Engineer: A phenylalanine on a helix marks the site on our target, an SCP2 domain-containing protein from the TACK group. The binder is a nanobody.

Target: MSSFEALDGIVKKVQSNPGLLQEFRKFSGKIFQFSLKEGDAFHLSIGPDGTPMLERGNHQSPSATITASDSALVDILTGKADAVQSFFMGKVKVSGDLMSVQGLVNLLKKIR

Starting design: QVKLQQSGGGLVQPGGSLRLSCAASESISGPYAMGWYRQAPGNQRELVATIFDDGGTHYADSVKGRFTISRDNAKNTVYLQMNNLEPGDTAVYYCNLKYLDPSFTLKIYWGQGTQVTVSS

Here is the predicted structure of the unmutated complex.
């Protein structure tokens, strides 16, 4: 399972759950770019009502960029690794709005 | 600004033991990672061991089972117990602290370095 597939599964759960949509409203307007060390890229955009949209490719103006290997992201998304510890270990690099990335991480922990 | 004061190190025979200490000048109230890297001549610095604010630890494969990292919160000090030392453990050992301050700015500090030499 790729990091894109893992995140897409979470996104679909949020889209089908009004309570989870409401939780995502705090990230309204935020765009989280994922840049894989293997070369793939995708971004998560949060709409005005909290609706997450996952798309392949690079966004022109992301709020934050998360760089990691595919396996490191899968481990975080599936709960096998702690995101903050992975960040300190250099397995994940973040540029831009780190506070929003931390907020997203905390919310994803509640969903899985 | 945090300062890291290292102590310990020295010359030891193969199979011997040493204990390294690293004292931070103040307590860290946010998420952090503290531990050691080492650098042998001609090599890049490599991670040896890390302890996190939640007490979790991480070890390089080359030192697992031989090295133990621990913490004394009252002294703002971390310790690296190094057992069954091998000539390949010879390096300068650098204490490292990474933490996120209240504004989520990453702060990184290094100790002055401590020489460990394993030689017969």

What touches that ring?

Analyst: Binder Pro31, Ala33, Phe52, Lys98, Leu100 and Leu106 surround it. It is target Phe88, numbering each chain sequentially rather than by an antibody scheme. All structures and binding effects here are computed, not measured.

Engineer: True or false: the first step, F52L+L100I+F104P, strengthens binding.

Analyst: False; predicted binding is far weaker, with no reliable pose. Binder Phe52 lay against target Gln85, Phe88 and Met89, Leu100 against target Phe87 and Phe88, and Phe104 against target Met99 and Gln102. Reshaping them together may disturb too much packing.

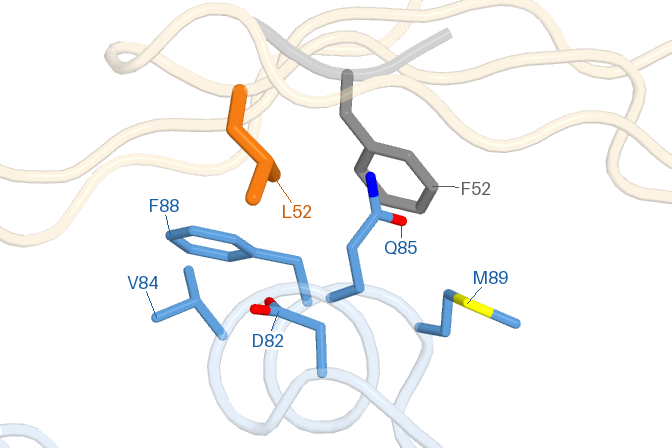
F52L near target Gln85, Phe88 and Met89, with the old side chain gray, the new orange and target residues blue. In every panel, a dashed line is a polar contact in that particular model; the text goes by what most predictions agree on, which may be fewer bonds.

Engineer: Is F52W+L100F bad news for binding?

Analyst: Yes, very bad news in the prediction, which finds no convincing arrangement. Both side chains stay hydrophobic but grow, possibly crowding target Phe88.

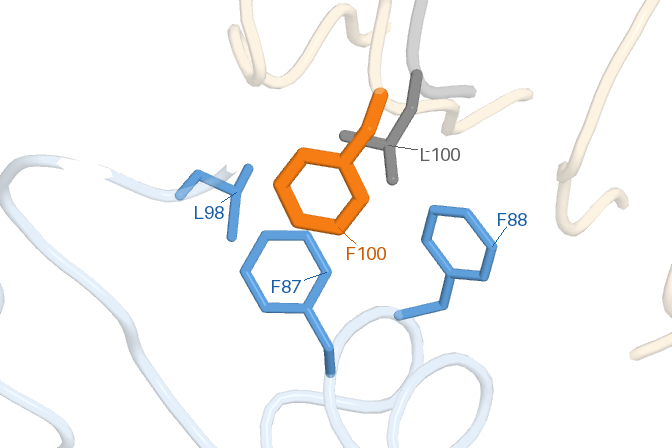
L100F, overlaid on the earlier pose, near target Phe87 and Phe88.

Engineer: Does Y32L+L100Q+F104G undermine what the working design does well?

Analyst: Yes, severely, and the modelled pose becomes uncertain. Binder Tyr32 only grazed target Phe88. Swapping Leu100 for a polar amide beside aromatic rings is a plausible cause, though it isn't isolated.

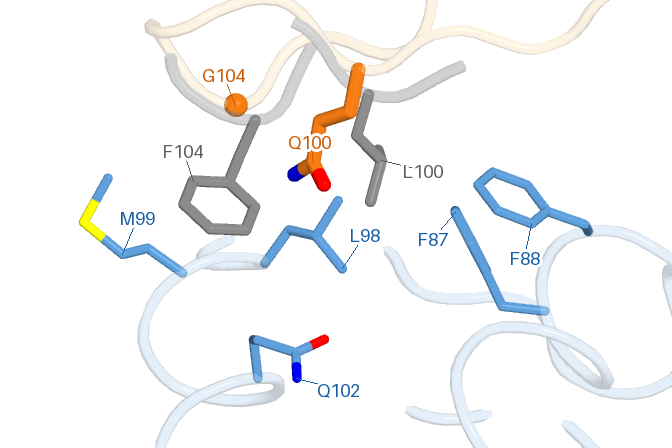
L100Q+F104G, overlaid on the earlier pose, near target Phe87, Phe88 and Met99.

Engineer: Choose a label for P31A+H58R+L100I: beneficial, detrimental or neutral.

Analyst: Strongly detrimental, as predicted, without a dependable pose. Binder Pro31 and Leu100 rested on target Phe88, and His58 on target Met89. Isoleucine branches nearer the backbone than leucine and may fit poorly, but the other substitutions could contribute.

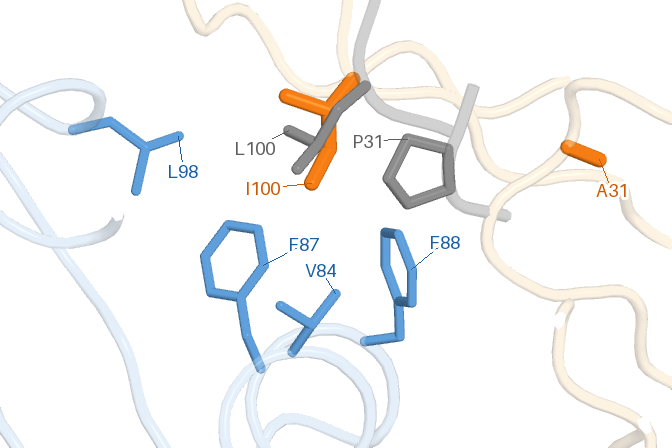
L100I+P31A, overlaid on the earlier pose, near target Phe87 and Phe88.

Engineer: True or false: F104G+L106Y strengthens binding.

Analyst: True, predicted binding improves, and this becomes the working design. Binder Gly104 trades side-chain packing for a backbone hydrogen bond to target Gln102, while Tyr106 keeps the contacts with target Phe87 and Phe88. Binder Pro31 also reaches target Val84, and Leu100 reaches target Gln102. Glycine may let CDR3 settle closer while tyrosine supplies aromatic packing; the credit is shared.

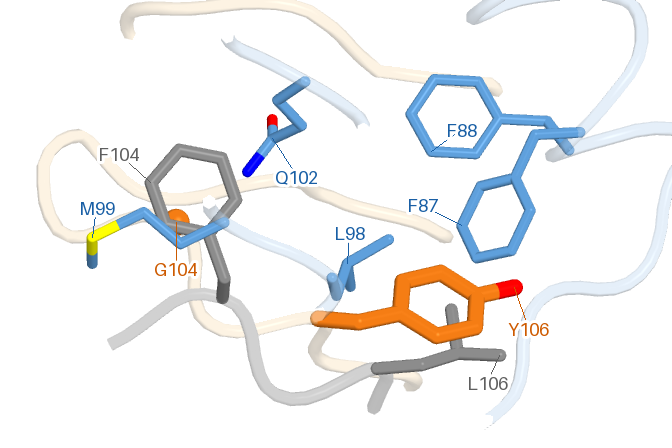
L106Y+F104G near target Phe87, Phe88 and Gln102.

Engineer: Is H58N+S103A+Y106E bad news?

Analyst: No, neither good nor bad in the prediction, so it isn't adopted. Binder Asn58 still meets target Met89, and Ala103 stays marginal. Binder Glu106 keeps target Phe87 but loses Phe88, and Leu100 loses target Gln102. A new hydrogen bond from binder Lys98 to the target's Phe88 backbone may compensate.

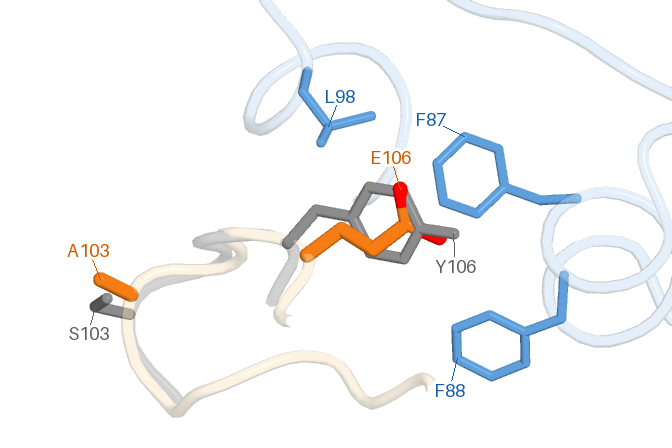
Y106E+S103A near target Phe87 and Phe88.

Engineer: Does L100N+Y106I undermine the working design?

Analyst: Yes, badly; the prediction yields no trustworthy complex. Binder Leu100 was nestled against target Val84, Phe88 and Gln102, a largely nonpolar spot that probably suits asparagine poorly. The ring of binder Tyr106 goes too.

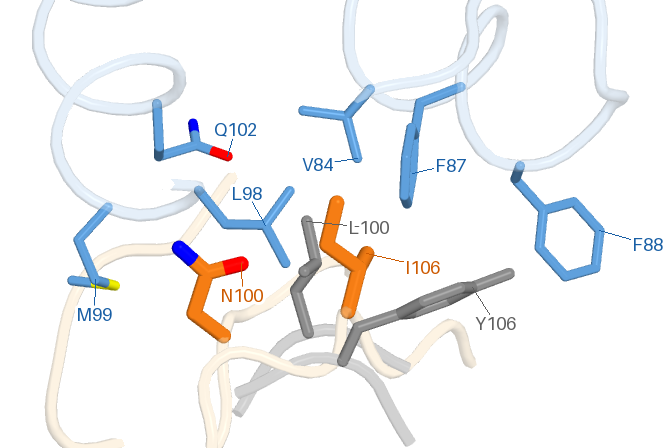
L100N+Y106I near target Val84, Phe87 and Phe88.

Engineer: Which label fits Y99L+Y106A?

Analyst: Strongly detrimental, with no settled pose predicted. Binder Tyr99 hardly met the target, so the likelier cause is Ala106, too short to cover target Phe87 and Phe88 as tyrosine did.

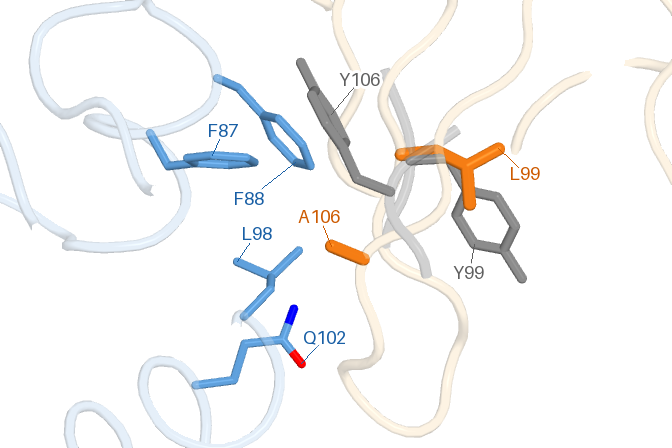
Y106A+Y99L near target Phe87 and Phe88.

Engineer: True or false: M34V+P102G strengthens binding.

Analyst: False; predicted binding is essentially unchanged. Neither binder position holds a lasting target contact before or after, and the working design stays.

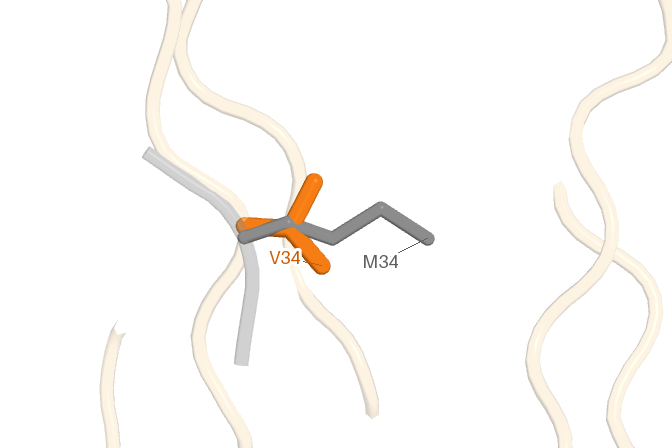
M34V, with no target residue close enough to draw.

Engineer: Is Y32P+A33V bad news?

Analyst: Yes, very bad, and the model cannot place the binder reliably. Binder Ala33 sat against target Phe88, where valine may be too bulky. Proline at position 32 could also distort CDR1.

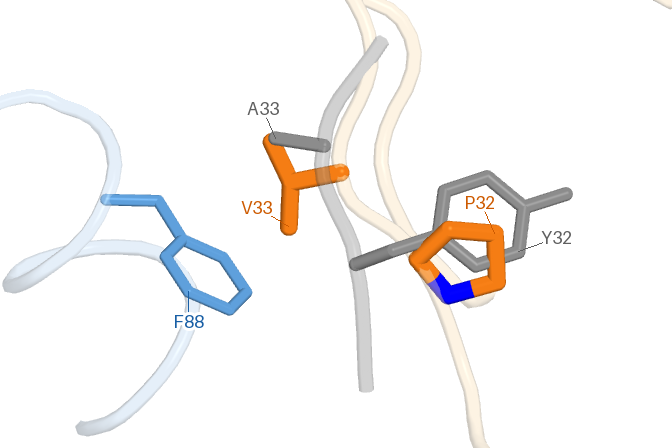
A33V+Y32P, overlaid on the earlier pose, near target Phe88.

Engineer: Does Y99I+P102G+S103N undermine the working design?

Analyst: No, it builds on it in the prediction and is carried forward. The new residues make only glancing contacts: binder Ile99 with target Phe88, and binder Gly102 and Asn103 with target Met99 and Gln102. However, binder Leu100 gains packing on target Leu98, and the backbone of binder Asp101 hydrogen-bonds to target Gln102. That suggests a better-seated loop, although P102G brought no gain alongside M34V.

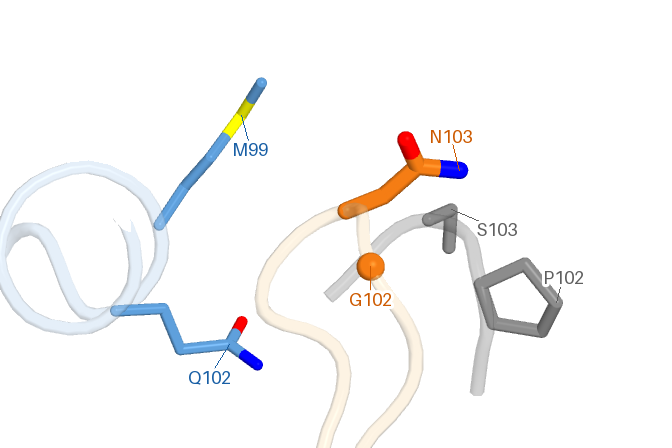
S103N+P102G near target Met99 and Gln102.

Engineer: And the label for N103V+G104F?

Analyst: Detrimental, by prediction, despite new packing. Binder Val103 meets target Leu98, Met99 and Gln102, and Phe104 reaches target Phe87, Val94, Leu98, Val101 and Gln102. But the backbone hydrogen bonds from binder positions 101 and 104 vanish, and Leu100 loses target Leu98 and Gln102. The bulk seems to displace more useful interactions.

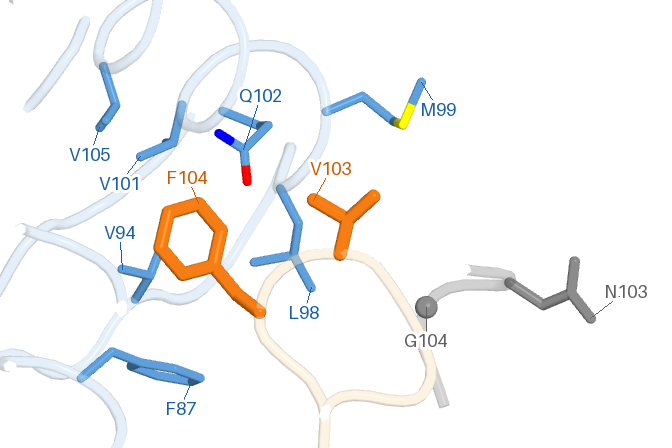
G104F+N103V, with the old binder overlaid on the new pose, near target Phe87, Leu98 and Gln102.

Engineer: True or false: Y32R+G102I strengthens binding.

Analyst: False; predicted binding gets much weaker. Binder Arg32 skims target Phe88 as tyrosine did, but Ile102 drifts from the target and binder Asp101 loses its hydrogen bond to target Gln102. A branched residue may disfavor the turn that glycine allowed.

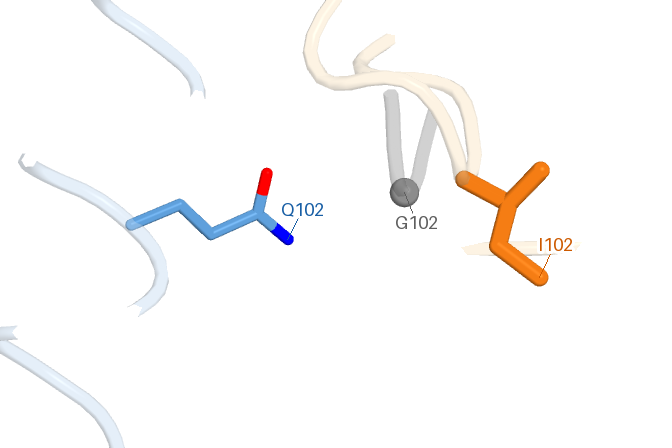
G102I near target Gln102.

Engineer: Is P31N+D54N+I99L bad news?

Analyst: No, the predicted effect is about nil, and it isn't kept. Binder Asn31 still contacts target Val84 and Phe88, and Leu99 remains peripheral. Binder Asn54 preserves the hydrogen bond to target Gln85, which apparently needs no negative charge.

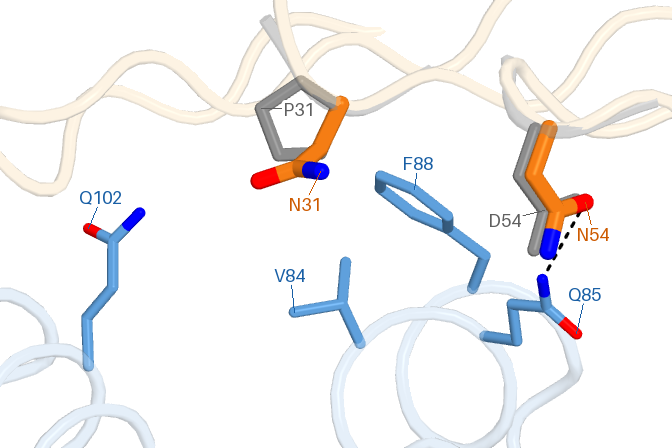
P31N+D54N near target Val84, Gln85 and Phe88.

Engineer: Does Y32R+F52V+Y106M undermine the working design?

Analyst: Yes, greatly, leaving no credible modelled pose. The binder gives up the rings of Phe52 and Tyr106, both of which flanked target Phe88. Valine probably cannot span target Gln85 to Met89, though Arg32 may also contribute.

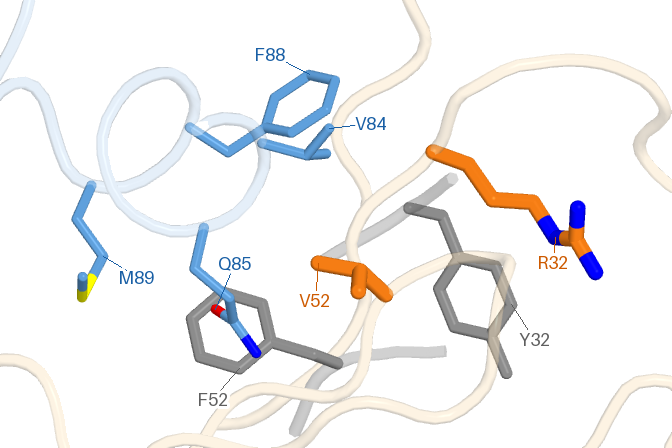
F52V+Y32R near target Gln85, Phe88 and Met89.

Engineer: How would you label K98R+Y106K?

Analyst: Strongly detrimental in the prediction. Binder Arg98 adds a hydrogen bond to the target's Phe88 backbone, and Lys106 still lies on target Phe87 and Phe88. Yet binder Leu100 loses target Leu98, and Asp101 its bond to target Gln102. Neighboring positive charges may unsettle CDR3.

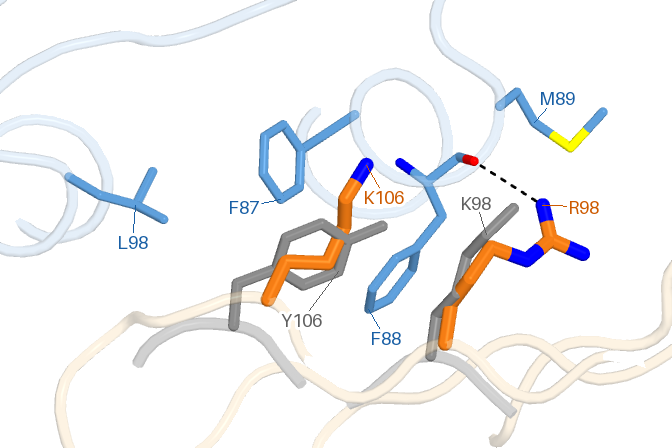
Y106K+K98R near target Phe87 and Phe88.

Engineer: True or false: P31R+H58N strengthens binding.

Analyst: True, predicted binding improves, giving a new working design. Binder Arg31 keeps the packing on target Val84 and Phe88 and adds a salt bridge to target Asp82, in a loop. Binder Asn58 eases away from target Met89, while Thr50 regains contact with it. The charge pair is a plausible contributor, but neither substitution appears alone.

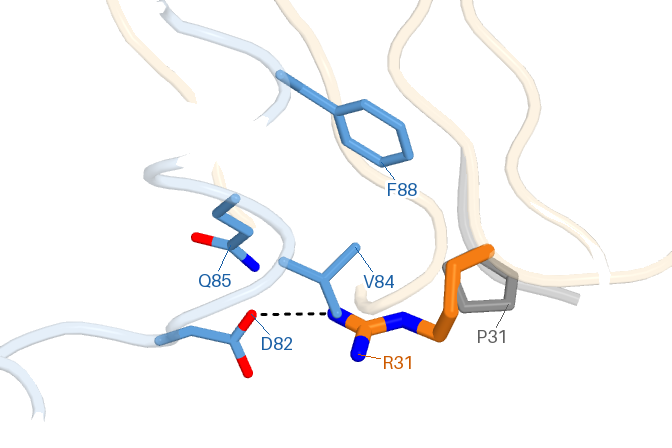
P31R near target Asp82, Val84 and Phe88.

Engineer: Is F52Y+Y106L bad news?

Analyst: Yes, very bad news for predicted binding. Binder Tyr52 holds target Gln85 and Phe88 but loses Met89, which binder Thr50 loses too. The added hydroxyl may fit poorly beside that nonpolar side chain. Binder Leu106 retains target Phe87 and Phe88, though perhaps less snugly than tyrosine.

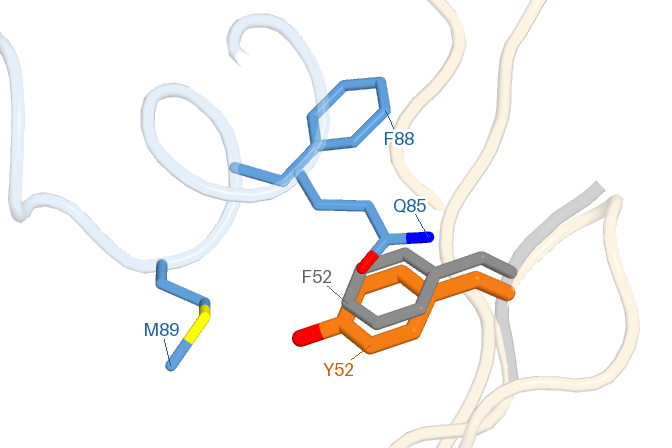
F52Y near target Gln85, Phe88 and Met89.

Engineer: Does R31F+G104L undermine the working design?

Analyst: Yes, heavily, and no firm pose is predicted. Binder Phe31 cannot form the salt bridge with target Asp82, and Leu104 adds bulk where glycine's backbone bonded to target Gln102.

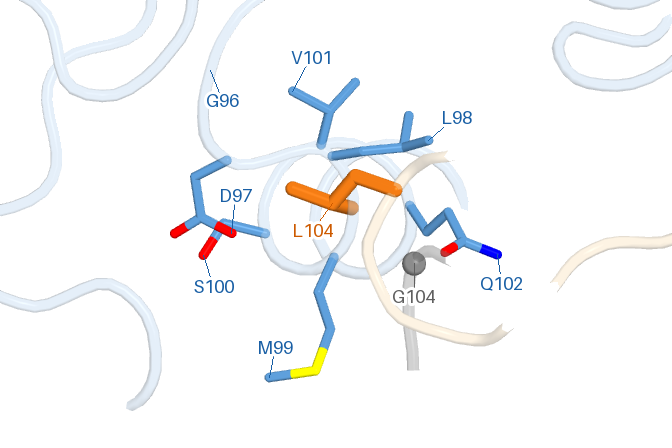
G104L, overlaid on the earlier pose, near target Leu98, Met99 and Gln102.

Engineer: Which design is best overall?

Analyst: The one carrying P31R+H58N+Y99I+P102G+S103N+F104G+L106Y. It has a confidently modelled interface and is predicted to bind far better than the start.

Final design: QVKLQQSGGGLVQPGGSLRLSCAASESISGRYAMGWYRQAPGNQRELVATIFDDGGTNYADSVKGRFTISRDNAKNTVYLQMNNLEPGDTAVYYCNLKILDGNGTYKIYWGQGTQVTVSS

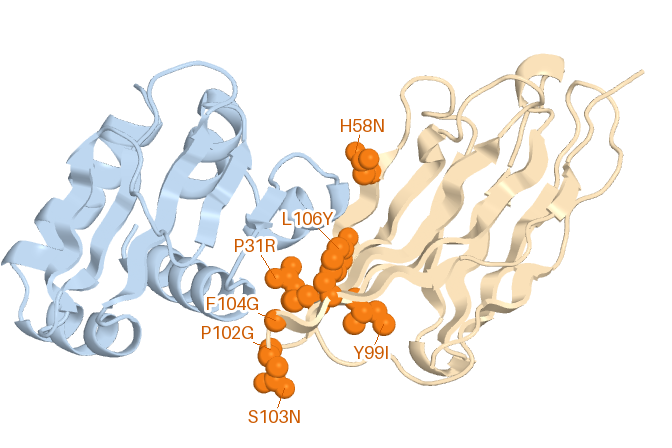
The whole final complex, with the target pale blue, the binder pale orange and side chains differing from the start as orange spheres.

Engineer: What does this target want from a binder?

Analyst: The predictions favor a close-fitting collar around target Phe88: small Ala33, the long chain of Lys98, and hydrophobic Phe52, Leu100 and Tyr106 from the binder. Tyr106 also covers target Phe87, Leu100 reaches target Val84 and Leu98, and Phe52 joins Thr50 on target Met89.

At the edges, they favor a positive side chain at binder position 31 for target Asp82 and a hydrogen-bonding one at 54 for target Gln85. Glycines at binder positions 102 and 104 seem to help the CDR3 backbone bond to target Gln102.

They argue against bulk at those glycines and against replacing binder Phe52 or Leu100, even conservatively, although such substitutions always came with others. Extra contacts appear to be a poor trade when they cost the loop its backbone hydrogen bonds.